Mutational analysis of a minibinder against a YCII-related domain-containing protein

The target was a YCII-related domain-containing protein from Cyanophyceae.

Target sequence: MAWFVKLEEGIVTKARFDAVVPEHLAWLAQLERQGHRPVSGYWADRRGCNGDGAGGMLLFWADSWEEADALVRQDPLIRHGCVRWTLHAWTTVFGSPGAH

Starting binder sequence: SREEIERAAKVLYETAKKIVEEIGAESPQEIVRLFANQSFYEKAKELVERELKAQGLDGELDLDELLTMLFMMLISPEYAEAIMSQ

Modelled complex:
């Protein structure tokens, strides 16, 4: 069991990216109901993409790498090809994600 | 069928309007928080199921998928308009 980090950069136009955002938010709500404790945000500027989309970071709790990988592949932003992404197991050194 | 899907979409739209009016939710973040709450989510599923049955749409419908559509209608006017237009 661990915290995981998905880092993403938008690779489509803002219009295409924003069209998927509602479904992405529904997926986040589902993760919360499932107990994965998602903490999601996006960059304050648009420098992280080639297509006017947003870049961001998601922290979430999962039982294993295999579960974390399966969960993020269900993300509508990934299913619709809107982002380039990486996934990392994350060890907390200080503080607690989403404890505010 | 296509006709059943279109009627279900209209039921979902009317249900979404009722929820917005009752809650007075003012932001997408408030709506996300409500749908992330298990108790609210289950109550919303019960409401949708009741409204669909009242319209004769009680076939094999995936309520979780319908709740996703309902959520999208609540937070995206563009999505709601697209679903309601022919």
């Amino acid at each position: 069991m661990a915290w995981f980090v998905k880092l993403e950069e938008g690779i489509v136009t803002k219009a295409r990216f924003d069209a998927v955002v509602p479904e992405h938010l529904a997926w986040l709500a589902q993760l919360e109901r499932q107990g994965h404790r998602p903490v999601s945000g996006y960059w304050a500027d648009r420098r992280g993409c080639n297509g006017d989309g947003a870049g961001g970071m998601l922290l979430f709790w999962a039982d294993s790498w295999e579960e974390a990988d399966a969960l993020v592949r269900q993300d509508p932003l990934i299913r619709h090809g809107c982002v380039r992404w990486t996934l990392h197991a994350w060890t907390t050194v200080f503080g607690s994600p989403g404890a505010h | 069928s296509r006709e059943e899907i279109e009627r279900a979409a209209k039921v979902l739209y009317e249900t979404a309007k009722k929820i917005v009016e009752e809650i007075g939710a003012e932001s997408p973040q408030e709506i996300v928080r409500l749908f992330a709450n298990q108790s609210f989510y289950e109550k919303a599923k019960e409401l949708v199921e009741r409204e669909l049955k009242a319209q004769g749409l009680d076939g094999e419908l995936d309520l979780d998928e319908l709740l996703t559509m309902l959520f999208m209608m609540l937070i995206s006017p563009e999505y709601a308009e697209a679903i309601m237009s022919q």

All structures and binding effects described here were predicted computationally, and none was measured in an experiment.

Design 1 combined three binder mutations: Ala36 to Gly, Gln38 to Asn and Ala82 to Lys. Ala36, in helix 2, had rested against target Ala29 and Glu32, Gln38 in helix 3 had grazed target Arg33, and Ala82 in helix 5 had made no lasting contact. The combination was computed to be favorable and became the working design. Asn38 lay against target Arg33 and hydrogen-bonded to its backbone, while Gly36 only brushed target Ala29, Glu32 and Arg33. Binder Val32 gained contact with target Ala29, and Lys82 stayed out of the interface. The shorter residues at 36 and 38 may have let the binder settle closer to the target helix, although no mutation was tested alone.

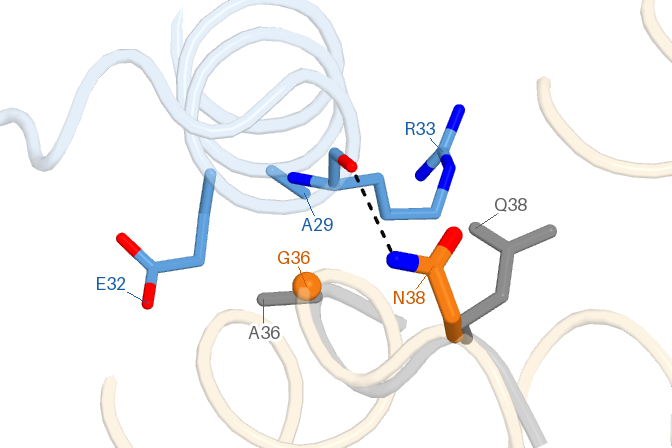
Ala36 to Gly and Gln38 to Asn near target Ala29, Glu32 and Arg33, with old side chains in gray, new ones in orange and target residues in blue. Throughout, dashed lines are the polar contacts of just the one model drawn; a bond that most other predictions lack is treated as absent in the text.

Design 2 changed Gly36 to Tyr, where the glycine had lightly touched target Ala29, Glu32 and Arg33. This was predicted to destabilize the complex greatly, and Gly36 was kept. The binder could not be placed reliably, possibly because an aromatic ring had no room so close to the target helix.

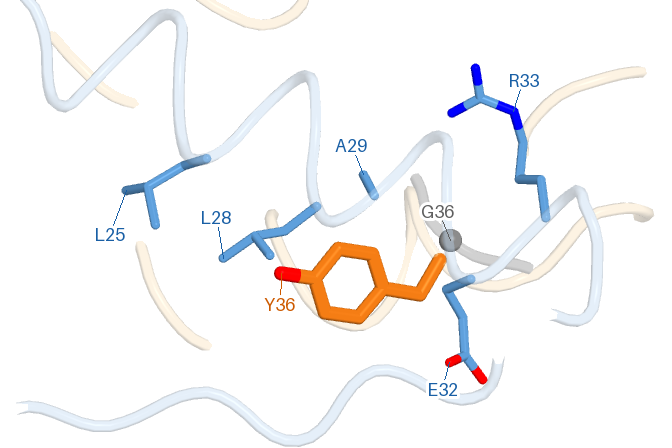
Gly36 to Tyr, overlaid on the earlier pose, with target Leu25, Leu28, Ala29, Glu32 and Arg33.

Design 3 introduced Thr68 to Asp in helix 4, at a residue in marginal contact with target Ala26. The mutation was predicted to stabilize the complex and was carried forward. Asp68 lightly touched target Ala26 and Arg33, while binder Val32 lost its contact with target Ala29. Attraction between the carboxylate and the positively charged arginine may have helped, though the contact was too slight to be called a salt bridge.

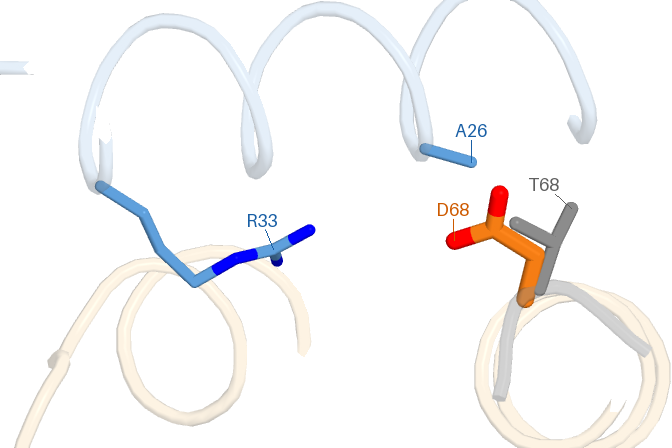
Thr68 to Asp with target Ala26 and Arg33.

In design 4, Ile75 to Val shortened a helix 4 side chain that had sat against target Pro22 and Leu25. Computed to be favorable, it entered the working design. Val75 kept both partners, and binder Val32 regained target Ala29. Removing one carbon probably eased the fit while preserving a branched, nonpolar surface against these nonpolar target residues.

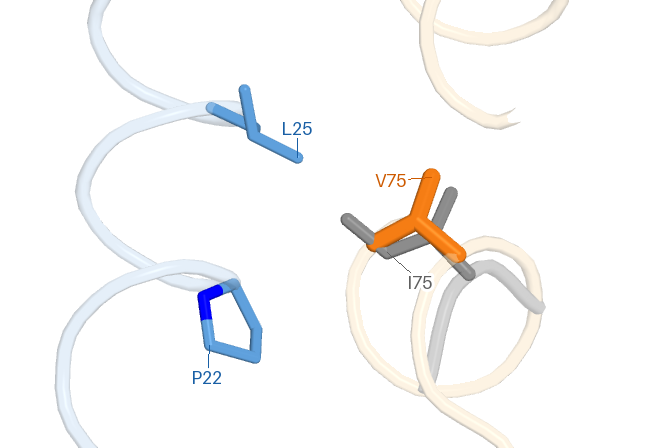
Ile75 to Val with target Pro22 and Leu25.

Design 5 reversed a charge in helix 1 with Glu6 to Arg. The glutamate had no persistent contact with the target. The change was computed to be strongly unfavorable and was dropped. Arg6 also lay outside the interface, yet the binder shifted and its Val75 lost contact with target Leu25. An altered charge balance within the binder may have been responsible, but direct contacts offered no explanation.

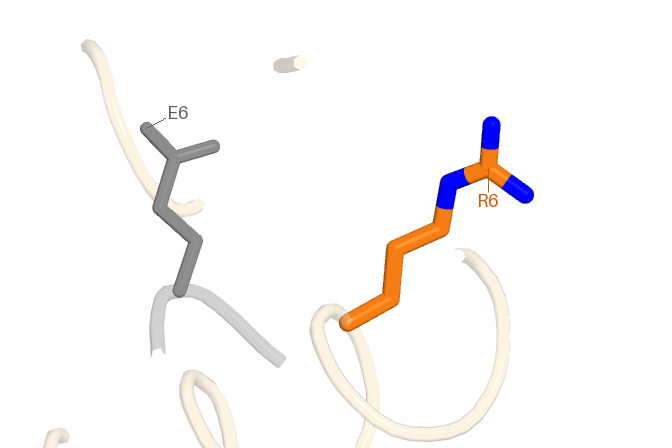
Glu6 to Arg, with the earlier binder overlaid on the new pose and no target residue close enough to draw.

Design 6, Phe40 to Tyr, added a hydroxyl to a helix 3 residue that did not steadily touch the target. It was predicted to destabilize the complex markedly and was not retained. Tyr40 likewise found no target partner, so the contacts left the result unexplained. The hydroxyl might have disturbed the binder's own packing.

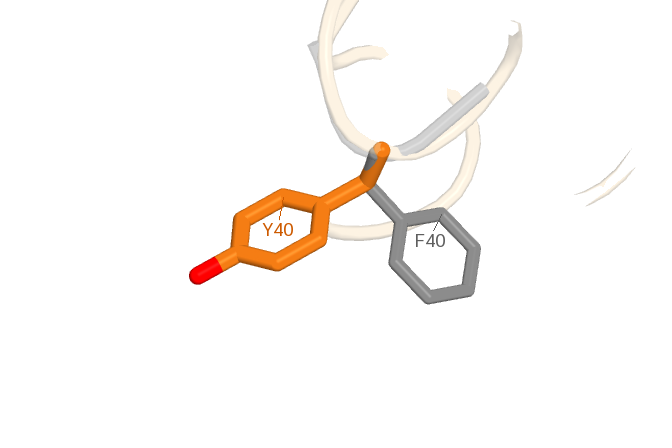
Phe40 to Tyr, with no target residue within drawing range.

Design 7 changed Tyr41 to Lys in helix 3, where the tyrosine had leaned on target Arg33. The substitution was computed to be highly unfavorable, and Tyr41 stayed. No dependable binding geometry emerged. Aromatic rings pair well with arginine, and lysine plausibly replaced such a pairing with repulsion between positive charges.

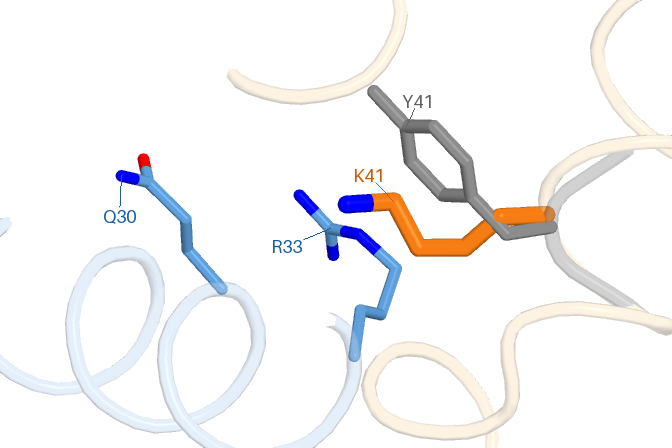
Tyr41 to Lys, overlaid on the earlier pose, with target Gln30 and Arg33.

Design 8 carried Phe71 to Ile in helix 4, replacing a ring that had covered target Leu25 and Ala26. The predicted stability of the complex was essentially unchanged, and the working design kept Phe71. Ile71 held on to target Ala26 but no longer packed against Leu25. A smaller hydrophobic residue apparently sufficed, perhaps because binder Val32 and Val75 still contacted that leucine.

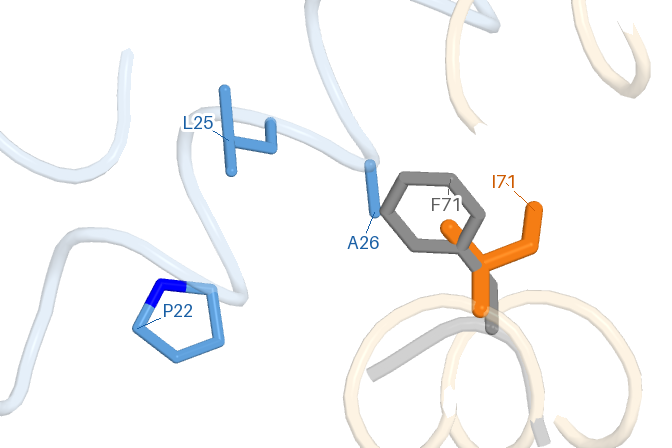
Phe71 to Ile with target Pro22, Leu25 and Ala26.

In design 9, Met69 to Leu altered a helix 4 residue with no regular target partner. This was computed to be unfavorable and was set aside. Leu69 made no steady target contact either, leaving no evident cause at the interface.

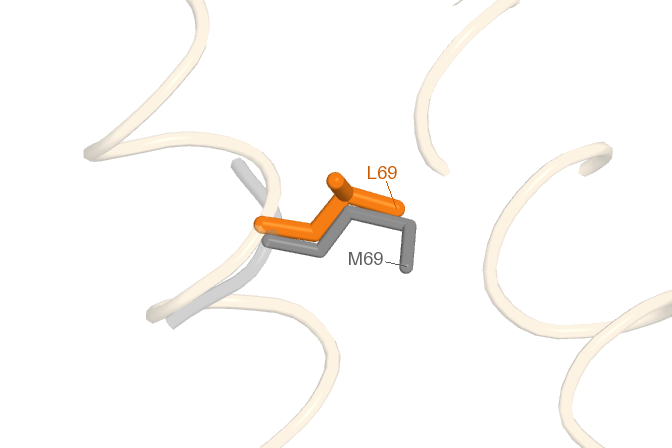
Met69 to Leu, with no target residue near enough to show.

Design 10 combined Asn37 to Asp, Asn38 to Val and Tyr41 to Lys. All three original residues had met target Arg33: Asn37 glancingly from a loop, Asn38 through packing and a hydrogen bond to its backbone, and Tyr41 through packing. Together the mutations were predicted to destabilize the complex severely, and none was kept. The binder's placement was uncertain. Valine had no side-chain group for hydrogen bonding, but Lys41 had already been very costly alone, so the effects of the other two mutations could not be judged.

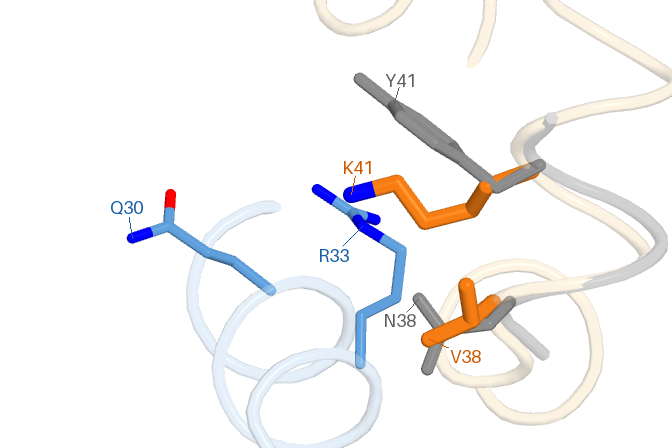
Asn38 to Val and Tyr41 to Lys, overlaid on the earlier pose, with target Gln30 and Arg33.

Design 11 changed Phe35 to Val in helix 2, at a residue whose backbone had hydrogen-bonded to target Arg33. Computed to be very unfavorable, the mutation was discarded. The model gave no trustworthy arrangement of the two chains. Since the original bond came from the backbone, the ring may have mattered by holding that segment in position.

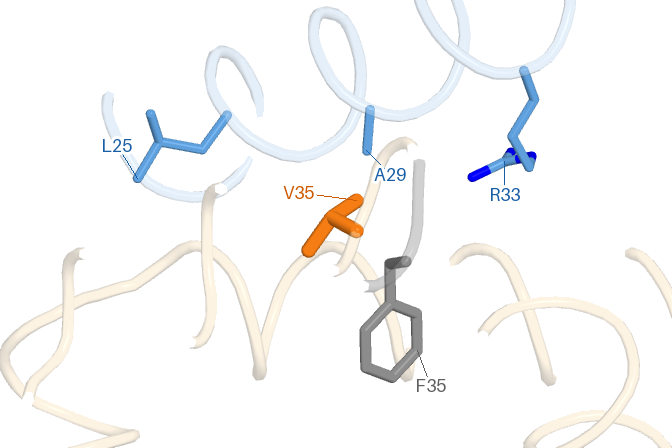
Phe35 to Val, overlaid on the earlier pose, with target Leu25, Ala29 and Arg33.

Design 12 brought together Asn38 to Thr, Met72 to Tyr and Val75 to Met. Asn38 had bonded to the backbone of target Arg33, while in helix 4 Met72 had lain against target Pro22 and Glu23, and Val75 against target Pro22 and Leu25. The set was predicted to destabilize the complex greatly and was not adopted. New contacts could not be assigned with confidence. Larger residues may have crowded target Pro22, and threonine may have been too short for the hydrogen bond, but these effects could not be separated.

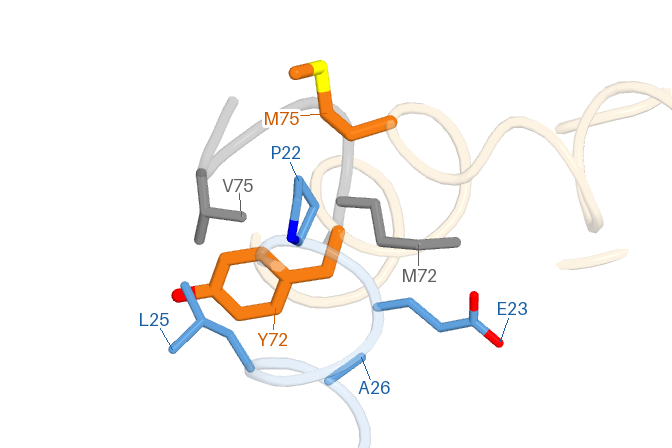
Met72 to Tyr and Val75 to Met with target Pro22, Glu23, Leu25 and Ala26.

Design 13, Phe35 to Leu, again altered the residue whose main chain bonded to target Arg33. It was computed to be strongly unfavorable, so Phe35 remained. The binding mode was poorly defined. Leucine suits helices better than valine does, so their shared result suggested a need for the bulk or shape of the ring.

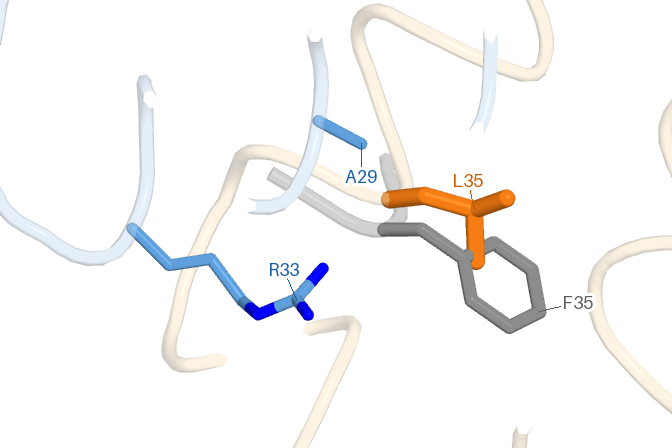
Phe35 to Leu with target Ala29 and Arg33.

Design 14 introduced Ser76 to Asn in the loop after helix 4, where serine had nestled against target Pro22. The mutation was predicted to destabilize the complex substantially and was left out. No reliable pose was obtained. The larger amide may not have fitted beside the proline ring, or it may have reshaped the loop.

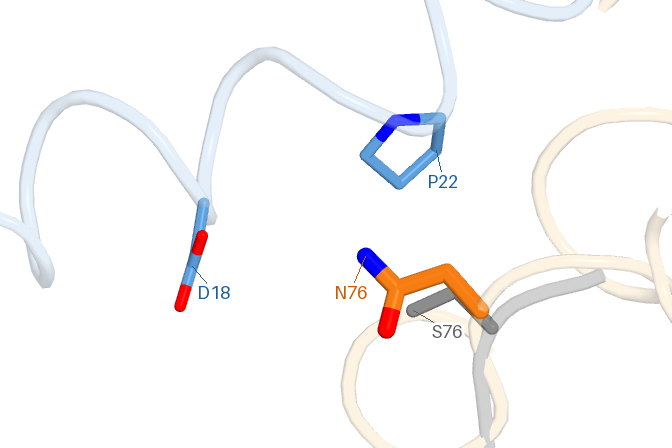
Ser76 to Asn, overlaid on the earlier pose, with target Asp18 and Pro22.

In design 15, Phe71 to Tyr added a hydroxyl to the ring lying over target Leu25 and Ala26. This was computed to be highly unfavorable, and the working design stood. The binder had no well-supported position on the target. Given that isoleucine had been tolerated, the likely difficulty was extra length or a polar group in a nonpolar patch.

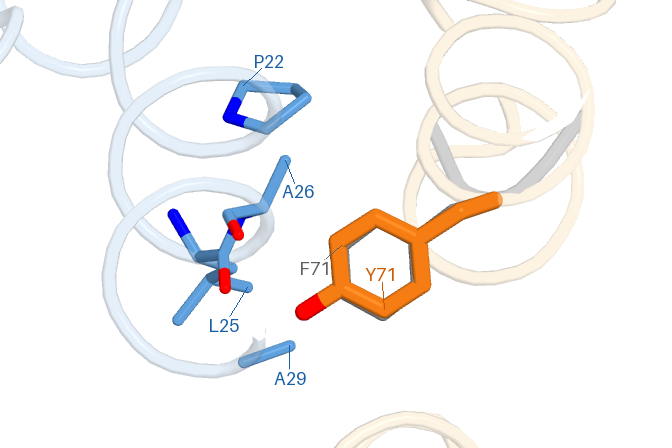
Phe71 to Tyr, overlaid on the earlier pose, with target Pro22, Leu25, Ala26 and Ala29.

Design 16 changed Val75 to Ser at the contact with target Pro22 and Leu25. Predicted to destabilize the complex sharply, it was not carried forward. The interface could not be modelled with confidence. Although trimming isoleucine to valine had helped, the small, polar serine probably gave up too much hydrophobic surface.

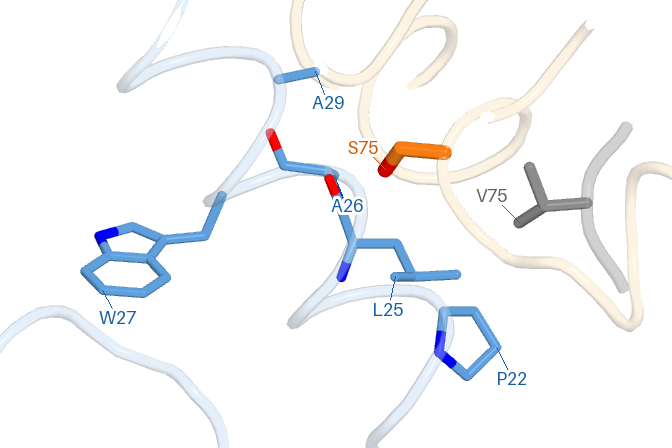
Val75 to Ser, overlaid on the earlier pose, with target Pro22, Leu25, Ala26, Trp27 and Ala29.

Design 17 carried Asn38 to Trp, replacing the residue that had lain along target Arg33 and bonded to its backbone. The exchange was computed to be very unfavorable, and Asn38 was retained. The orientation of the binder was unresolved. A bulky indole presumably could not reproduce the close hydrogen-bonding geometry of the short amide.

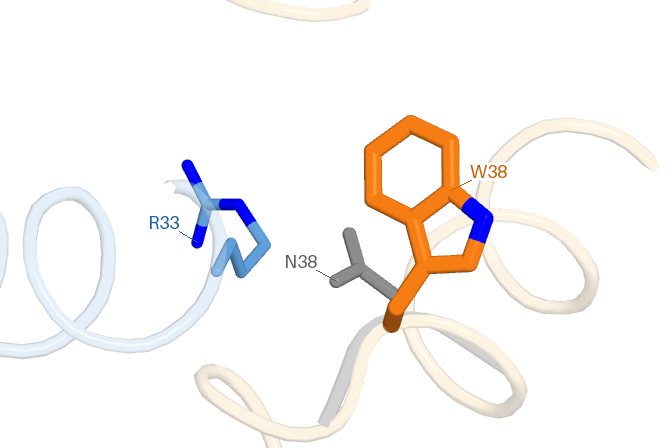
Asn38 to Trp, overlaid on the earlier pose, with target Arg33.

Design 18, Tyr41 to Trp, enlarged the aromatic side chain resting on target Arg33. It was predicted to destabilize the complex greatly and was rejected. Trp41 still lay against the arginine, but binder Val32 lost contact with target Ala29. Aromatic character alone thus seemed insufficient, and the larger ring may have disturbed the seating of helix 2.

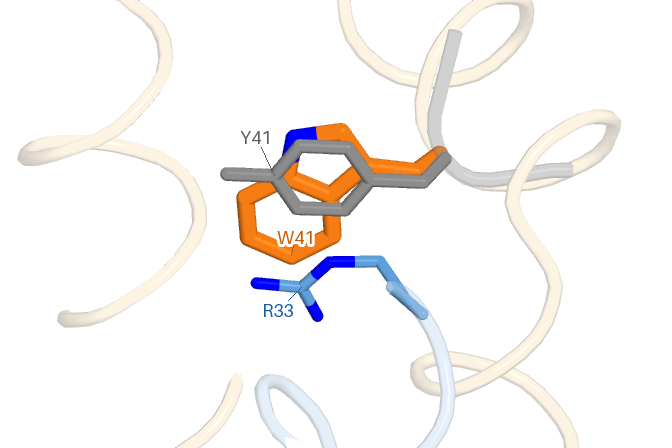
Tyr41 to Trp with target Arg33.

In design 19, Tyr41 to Asp put a negative charge in place of the ring that contacted target Arg33. The mutation was computed to be strongly unfavorable and was not kept. No convincing placement was found. Taken with the lysine and tryptophan results, this suggested that the position depended on the size and shape of tyrosine, which a complementary charge could not replace.

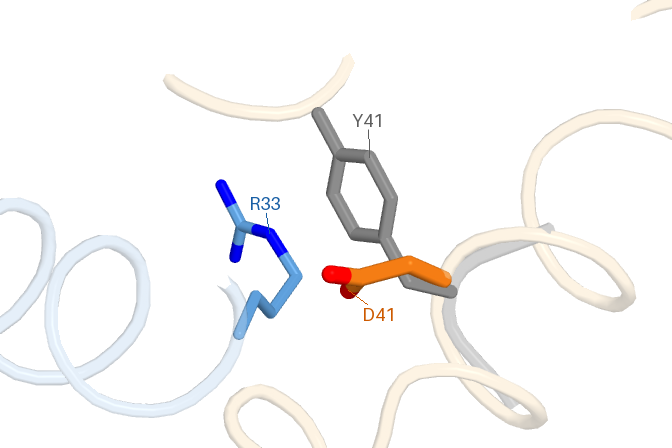
Tyr41 to Asp, overlaid on the earlier pose, with target Arg33.

The best design overall was design 4, which carried Ala36 to Gly, Gln38 to Asn, Thr68 to Asp, Ile75 to Val and Ala82 to Lys. It was computed to be far more favorable than the starting binder. Its interface was predicted with confidence and included a hydrogen bond between the backbones of binder Gly36 and target Arg33.

Final binder sequence: SREEIERAAKVLYETAKKIVEEIGAESPQEIVRLFGNNSFYEKAKELVERELKAQGLDGELDLDELLDMLFMMLVSPEYAEKIMSQ

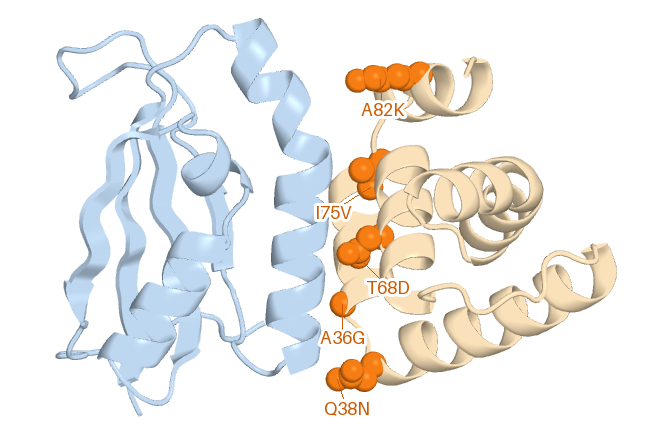
The whole final complex, with the target in pale blue, the binder in pale orange and side chains that differ from the start as orange spheres.

Overall, the predictions favored a binder that covered the helical target surface from Pro22 to Arg33 with two kinds of chemistry. Over target Pro22, Leu25, Ala26 and Ala29, they favored closely fitted nonpolar side chains, supplied by binder Val32, Phe71, Met72 and Val75, with the small Ser76 beside the proline. Valine was the best residue tried at binder position 75, and either phenylalanine or isoleucine served at 71. Around target Arg33, they favored backbone hydrogen bonds from binder Phe35 and Gly36, the short amide of Asn38 and the ring of Tyr41, with the acidic Asp68 nearby.

The predictions argued against hydroxyl-bearing residues at binder positions 71 and 75, large aromatics at 36 and 38, asparagine at 76, aliphatic replacements for Phe35, and charged or larger replacements for Tyr41. They also favored keeping binder Glu6, Phe40 and Met69, where the mutations tried carried a computed cost despite the absence of steady contact with the target.